The target was MraZ, a transcriptional regulator from Rhodospirillales bacteria. Its binding site combined strands, flanking helices and loops, offering a mix of nonpolar side chains, charges and exposed backbone.

The target sequence was: MAVFLSTYVNKVDRKGRVSIPAQFRQSLAKTSAPNTVYLWPSLNHQALEGADQDYLDVLSESLESPDLDADERDMIETFIFGKLIPVSSDAEGRIVLPRELAEFAGITEEAAFIGRRKTFQIWEPEALKAHEAALREQVVRKDISLSQIVAKASRGAASRSGEGA

The starting design, a 90-residue minibinder, was: MSAEEILDEQRRAIEAGDYDAFAAAHKKMGLYALGRKNPDLQHAIAAFQTEVQARAYERDAGTKEEVLRIEEEFFGEFAERVREIERARQ

Predicted structure:
């Protein structure tokens, strides 16, 4: 499963081609299908979600869970698998953005790739800037400490790891 | 449902000029490949989709009818590739 980090802005050519960031390609090279990414519309933003084959295999197996009811399964199948477009990269690491996805996200001349660790997103660059500005405003206004959030998360993860079977 | 049955749905959609039927069948092929954990088939699907989208951009094809004509252009090669992959798994 790949790990996607940092933000990169790449140009989209007239043929809808855009480079996957080199750092993302290095992580994809370690996966079971290094030349395939899966794109779908975000539920929460006018942006694209992106993942590798290994992530999708895990998500697909999650549909077998007895903890999902029929409505929950239908939502995942409808909004992710029903909208999912597999896209191959060329020898130079470029993909063709499906037109319907580019239109959904408002992507025309540039695409911003933002890593989300297990997945990535593709945004119109000004829309991403606006989203980040809104998040930054929230951090300042609510006096949120990211270092304290990380410290809290690290204590929680150590506690869960210490709970043996 | 077999891969051949899904290809037959796609072919019938092309013959009927029915973009929505073709798109629905193509999504079934994606789910079929994912459920069988067949990476070669997923790659073939991705390659077909990429080629269709590249040609749609080149031709400024904006209507369902125009996109379906592009899909028809590449469908024969796609179908043969699917059959090759399926034979190799048997």
């Amino acid at each position: 499963m790949a790990v996607f980090l940092s933000t990169y802005v790449n140009k989209v050519d007239r043929k809808g081609r855009v480079s996957i960031p080199a750092q993302f390609r290095q992580s994809l090279a370690k996966t079971s299908a290094p030349n395939t990414v899966y794109l779908w519309p975000s539920l929460n933003h006018q942006a694209l979600e992106g993942a590798d084959q290994d992530y999708l295999d895990v998500l697909s197996e999650s549909l077998e869970s007895p903890d999902l009811d029929a409505d929950e399964r239908d939502m995942i199948e409808t909004f992710i698998f029903g909208k999912l477009i597999p896209v191959s990269s060329d020898a130079e690491g470029r993909i063709v953005l499906p037109r319907e996805l580019a239109e959904f996200a408002g992507i025309t001349e540039e695409a911003a790739f933002i890593g989300r660790r297990k997945t990535f997103q593709i945004w119109e660059p000004e829309a991403l800037k606006a989203h980040e500005a809104a998040l930054r405003e929230q951090v300042v206004r609510k006096d949120i400490s990211l270092s304290q959030i990380v410290a809290k998360a690290s204590r929680g993860a150590a506690s869960r790891s210490g709970e043996g079977a | 449902m077999s891969a051949e049955e899904i290809l037959d749905e796609q072919r019938r959609a092309i013959e009927a000029g029915d973009y929505d039927a073709f798109a629905a069948a193509h999504k079934k092929m994606g789910l079929y490949a994912l459920g069988r954990k067949n990476p070669d088939l997923q790659h073939a699907i991705a390659a077909f989709q990429t080629e269709v989208q590249a040609r749609a951009y080149e031709r400024d094809a904006g209507t369902k009818e125009e996109v379906l004509r592009i899909e028809e252009e590449f469908f024969g090669e796609f179908a043969e590739r699917v059959r090759e992959i399926e034979r190799a798994r048997q």

All structures and binding effects described here were predicted by computation, and none was measured.

At the start, the binder's second helix set L31 and L34 against target F81, and K37 in the following loop formed a salt bridge with target E61. The third helix ran along target I85 to S88 and V96 to R99 and reached the target loop at K15 and G16. Each step made one swap in the current lead, the best design up to that point, and was compared with it.

The first swap, T50I, was predicted to weaken binding to the target greatly. In the third helix, binder T50 had hydrogen-bonded to the backbone and side chain of target S88 while resting against V96. Isoleucine has threonine's branched shape but is larger and lacks the hydroxyl, so lost hydrogen bonding or crowding may have been responsible. The variant could not be placed reliably on the target, and the starting design remained the current lead.

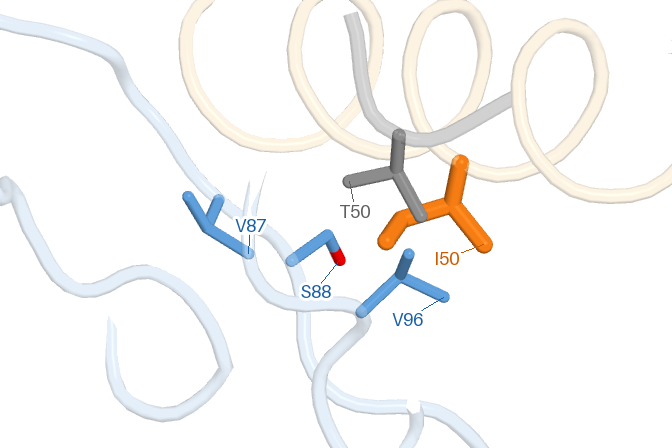
Binder T50I beside target V87, S88 and V96, with the old side chain in gray, the new one in orange and target residues in blue. Dashes in these pictures mark polar contacts in a single prediction; the text follows the consensus of the predictions, so the two can differ.

From what the model said, P39Y likely enhanced binding by a wide margin. The proline, early in the binder's third helix, had made no consistent contact. Tyrosine lay against target S32 and Q53 and hydrogen-bonded to D57, although binder K37 stopped packing against target E61. A broad ring with a polar tip probably suited this polar patch because it could both cover the surface and bond to it. P39Y was carried forward.

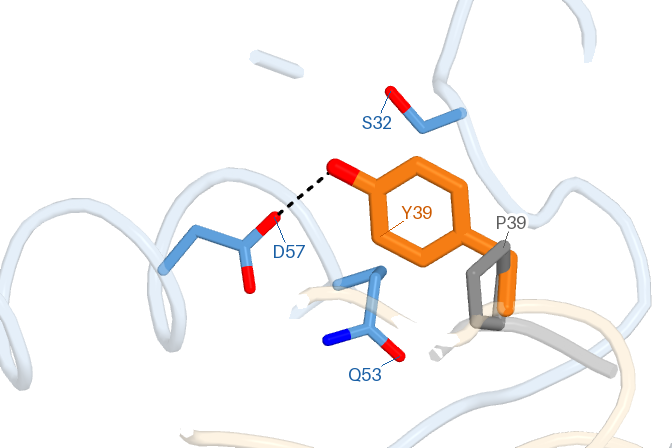
Binder P39Y with target S32, Q53 and D57.

Y39K likely disfavored complex formation, and strongly so in the prediction. Lysine only grazed target S32, the tyrosine's contacts with target Q53 and D57 disappeared, and binder T50 lost a hydrogen bond to target S88. A positive charge might seem a natural partner for an aspartate, but no salt bridge formed, suggesting that a flexible chain could not stand in for the ring. The current lead kept Y39.

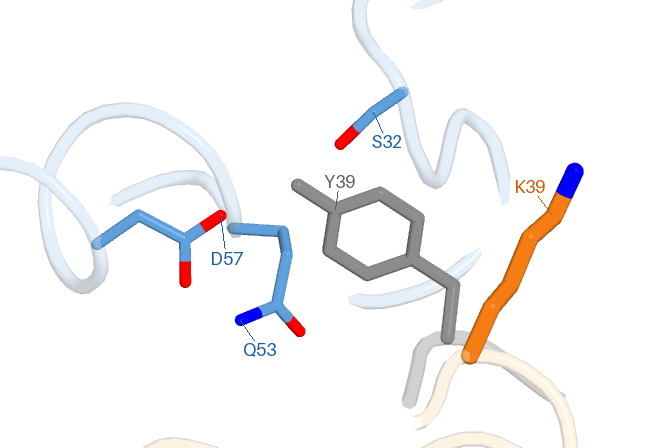
Binder Y39K with target S32, Q53 and D57.

The Q49N variant was predicted to bind the target better. Midway along the binder's third helix, glutamine had leaned on target I85. Asparagine, shorter by one methylene, instead hydrogen-bonded to the backbone of target P86. Proline's backbone can accept a hydrogen bond at its carbonyl, and the shorter side chain probably held its amide at a suitable distance to donate one. Q49N joined P39Y in the current lead.

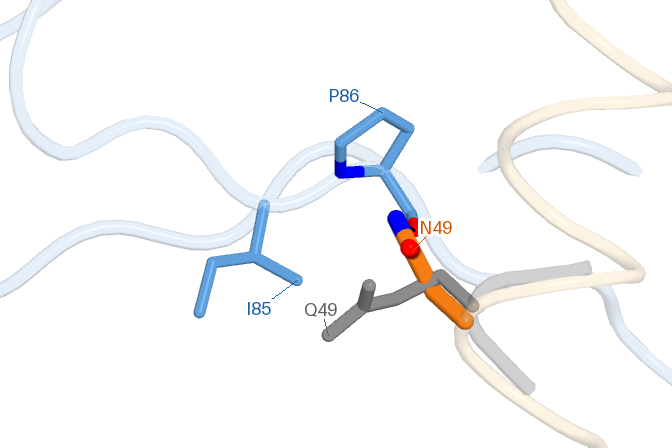
Binder Q49N with target I85 and P86.

With Y57E, modelled engagement of the target fell far below that of the current lead. Near the end of the third helix, binder Y57 had nestled against target K15, G16, V96 and R99 and hydrogen-bonded to the backbone of L97. Glutamate offered a charge complementary to the lysine and arginine, yet no dependable binding arrangement emerged. The pocket apparently needed something of tyrosine's shape and reach, and the swap was dropped.

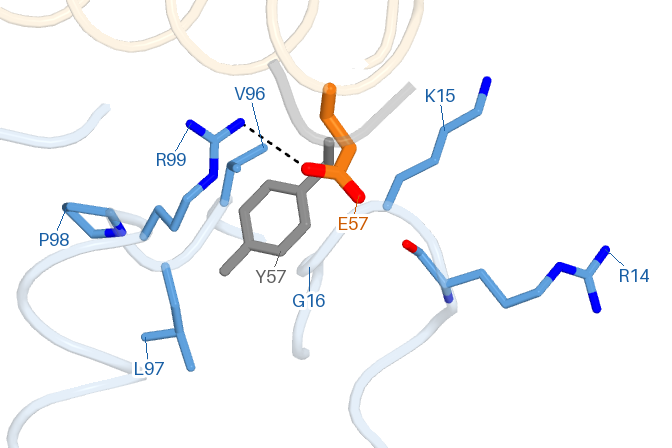
Binder Y57E with target R14 to G16 and V96 to R99.

The computed effect of Y57L on binding was strongly negative. Leucine preserved nonpolar bulk where the binder's tyrosine had met target K15, G16, V96 and R99, but it had neither a flat ring nor a hydroxyl to offer the backbone of target L97. Again the binder's placement was uncertain. Hydrophobicity alone seemed insufficient here, and Y57 stayed.

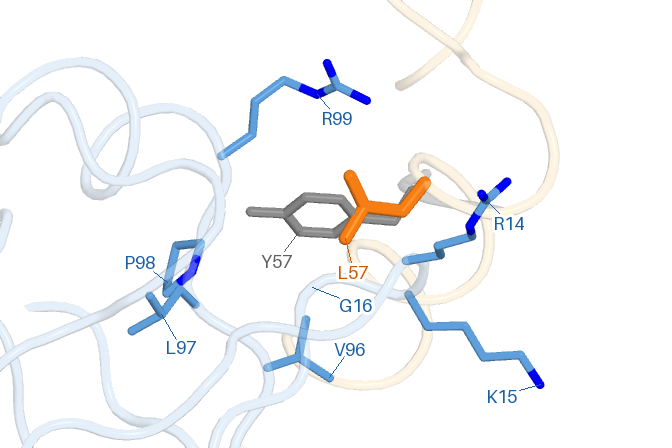
Binder Y57L with target R14 to G16 and V96 to R99.

N49M was predicted to weaken binding to the target. The binder's asparagine had hydrogen-bonded to the backbone of target P86, whereas methionine merely brushed I85 and P86. Its side chain cannot donate such a bond, and it appeared to gain too little packing in exchange. The current lead retained N49.

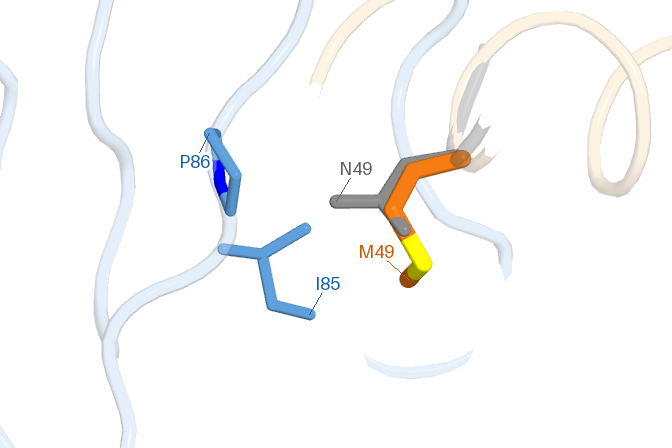
Binder N49M with target I85 and P86.

According to the model, Y39E likely diminished binding a great deal. Glutamate hydrogen-bonded to target S32, and binder K37 regained its packing against target E61. Gone, however, were the ring's packing across target S32, Q53 and D57 and the hydrogen bond to D57. Repulsion from that aspartate may have contributed, but since lysine had also fared badly, losing tyrosine was the simpler explanation. Y39 was kept.

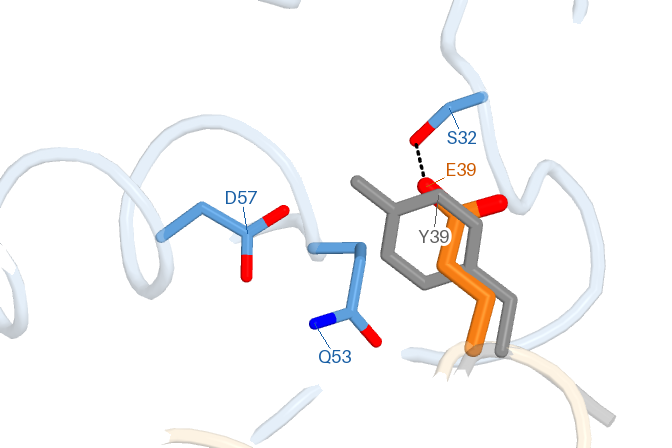
Binder Y39E with target S32, Q53 and D57.

K37H was expected to disfavor complex formation. From the binder's loop, lysine had lain against target D57 and made a salt bridge with E61. Histidine kept the contact with D57 but lost the bridge. Being shorter and mostly uncharged at neutral pH, it was probably a poorer match for this acidic face of the target helix, and it was not adopted.

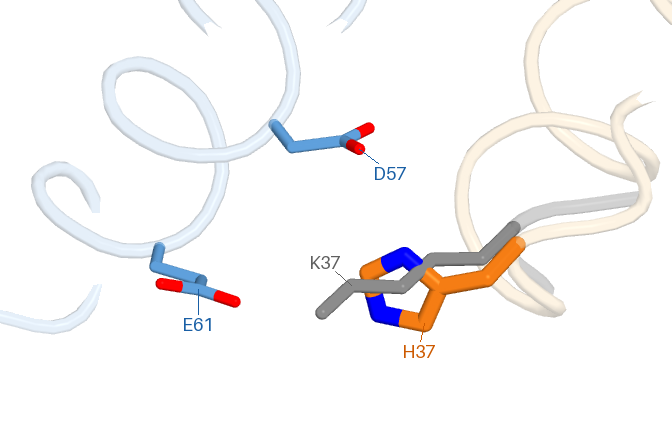
Binder K37H with target D57 and E61.

The H43Q variant was predicted to bind the target about as well as the current lead. Histidine, in the binder's third helix, had only skimmed target N35, T36 and S88, while glutamine formed a hydrogen bond to T36. A new hydrogen bond need not bring a net gain, perhaps because both partners must give up bonds to water. H43 remained.

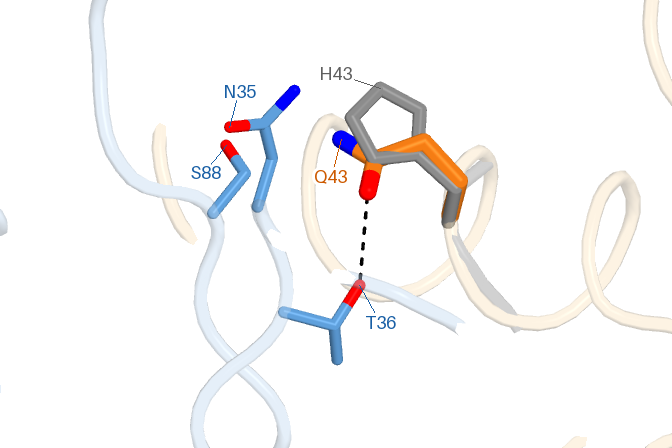
Binder H43Q with target N35, T36 and S88.

Q42S improved modelled engagement of the target relative to the current lead. In the binder's third helix, glutamine had hydrogen-bonded to target Y38 and Q53, and serine kept only the bond to Y38. The contacts alone did not explain the gain. One possibility was that a shorter side chain fitted more easily or gave up less freedom on binding. Q42S was carried forward, making the current lead P39Y/Q42S/Q49N.

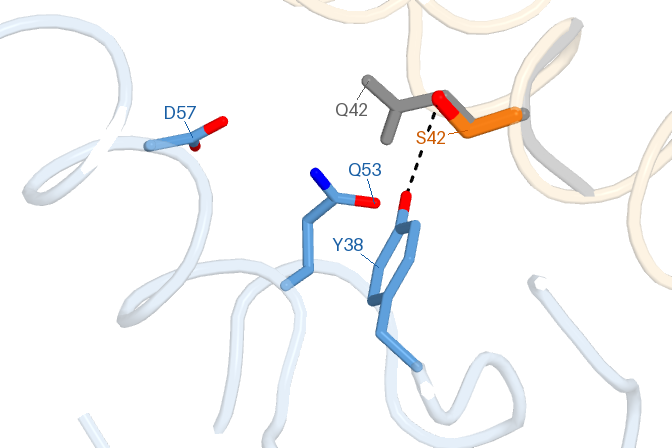
Binder Q42S with target Y38, Q53 and D57.

The predicted effect of N49I on binding was negative. Isoleucine did settle against target I85 and P86, but the hydrogen bond to the P86 backbone was lost, as was the packing of binder K27 against target G82. Taken with the glutamine and methionine variants, this suggested that a well-placed hydrogen bond was worth more here than nonpolar contact. N49 stayed in place.

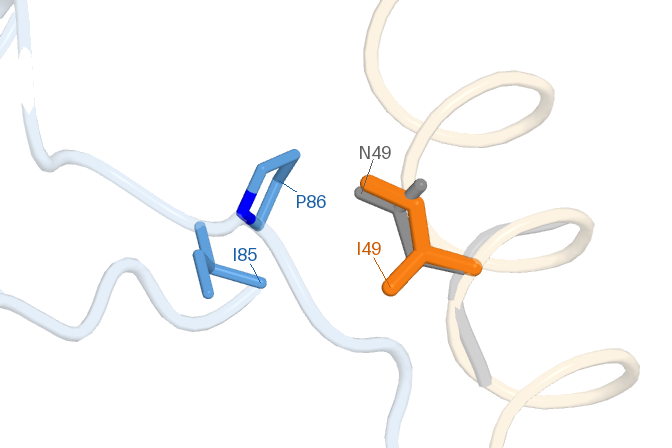
Binder N49I with target I85 and P86.

Y19T left computed binding to the target essentially unchanged. In the binder's second helix, Y19 had made only glancing contact with target E100, and threonine made no lasting contact at all. A hydrogen bond between binder H43 and target T36, present in the current lead, also disappeared without evident cost. This tyrosine seemed peripheral to the interface, and the swap was not taken up.

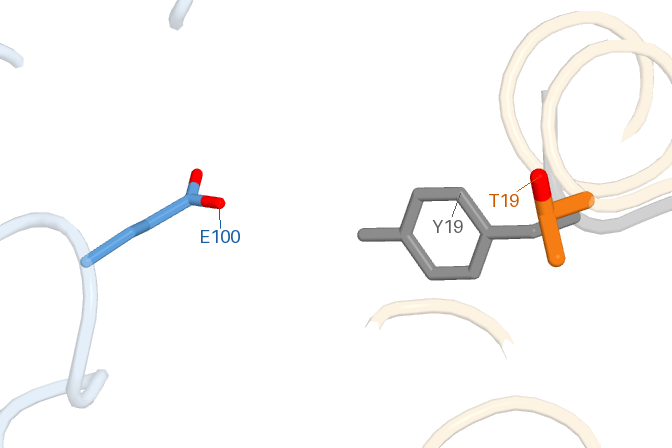
Binder Y19T with target E100.

Y57E, tried again now that the current lead carried S42, likely diminished binding sharply, going by the model. As before, no trustworthy placement was found once the tyrosine's packing against target K15, G16, V96 and R99 and its bond to the L97 backbone were removed. The gain at binder position 42 evidently could not make up for that loss, so Y57 was retained.

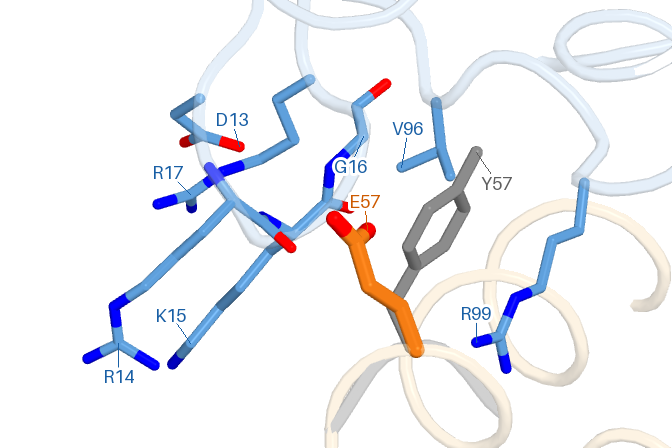
Binder Y57E, laid onto the earlier design's pose, with target D13 to R17, V96 and R99.

S42N was predicted to leave complex formation about the same. Asparagine traded serine's hydrogen bond to target Y38 for a hydrogen bond and packing with target Q53, while binder H43 lost its bond to target T36. Since serine had outranked glutamine and asparagine roughly matched serine, a compact polar side chain may have mattered more than which partner it found. The current lead kept S42.

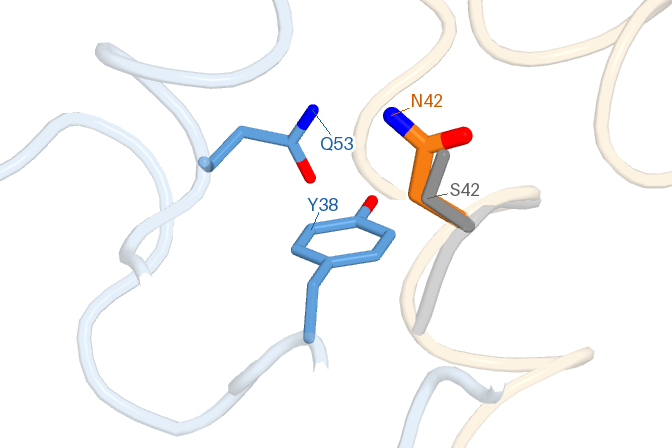
Binder S42N with target Y38 and Q53.

The best design of the series was P39Y/Q42S/Q49N, which was predicted to bind far better than the start and had a confidently modelled interface.

Its sequence was: MSAEEILDEQRRAIEAGDYDAFAAAHKKMGLYALGRKNYDLSHAIAAFNTEVQARAYERDAGTKEEVLRIEEEFFGEFAERVREIERARQ

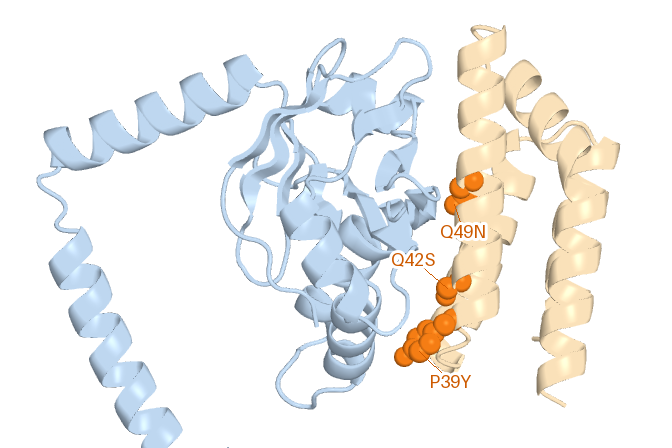
The whole final complex, with the target in pale blue, the binder in pale orange and the side chains changed by P39Y/Q42S/Q49N as orange spheres.

Overall, the predictions favored a binder whose third helix carried the interface, with a tyrosine near each end. Binder Y39 covered target S32, Q53 and D57, and binder Y57 sat between the target's K15 to G16 loop and V96 to R99, each combining ring packing with a hydrogen bond. Between them, short polar side chains were preferred: threonine at 50 for target S88, asparagine at 49 for the backbone of target P86, and serine or asparagine at 42 for target Y38 or Q53. In the binder's loop, lysine at 37 was favored opposite target E61. Binder L31 and L34 still lay against target F81 but were never varied, while binder positions 19 and 43 tolerated the swaps tried.

The predictions argued most strongly against a charged residue in place of binder Y39, glutamate or leucine in place of Y57, and isoleucine in place of T50. They also disfavored nonpolar side chains at binder position 49, the longer glutamine at 42 or 49, and histidine at 37.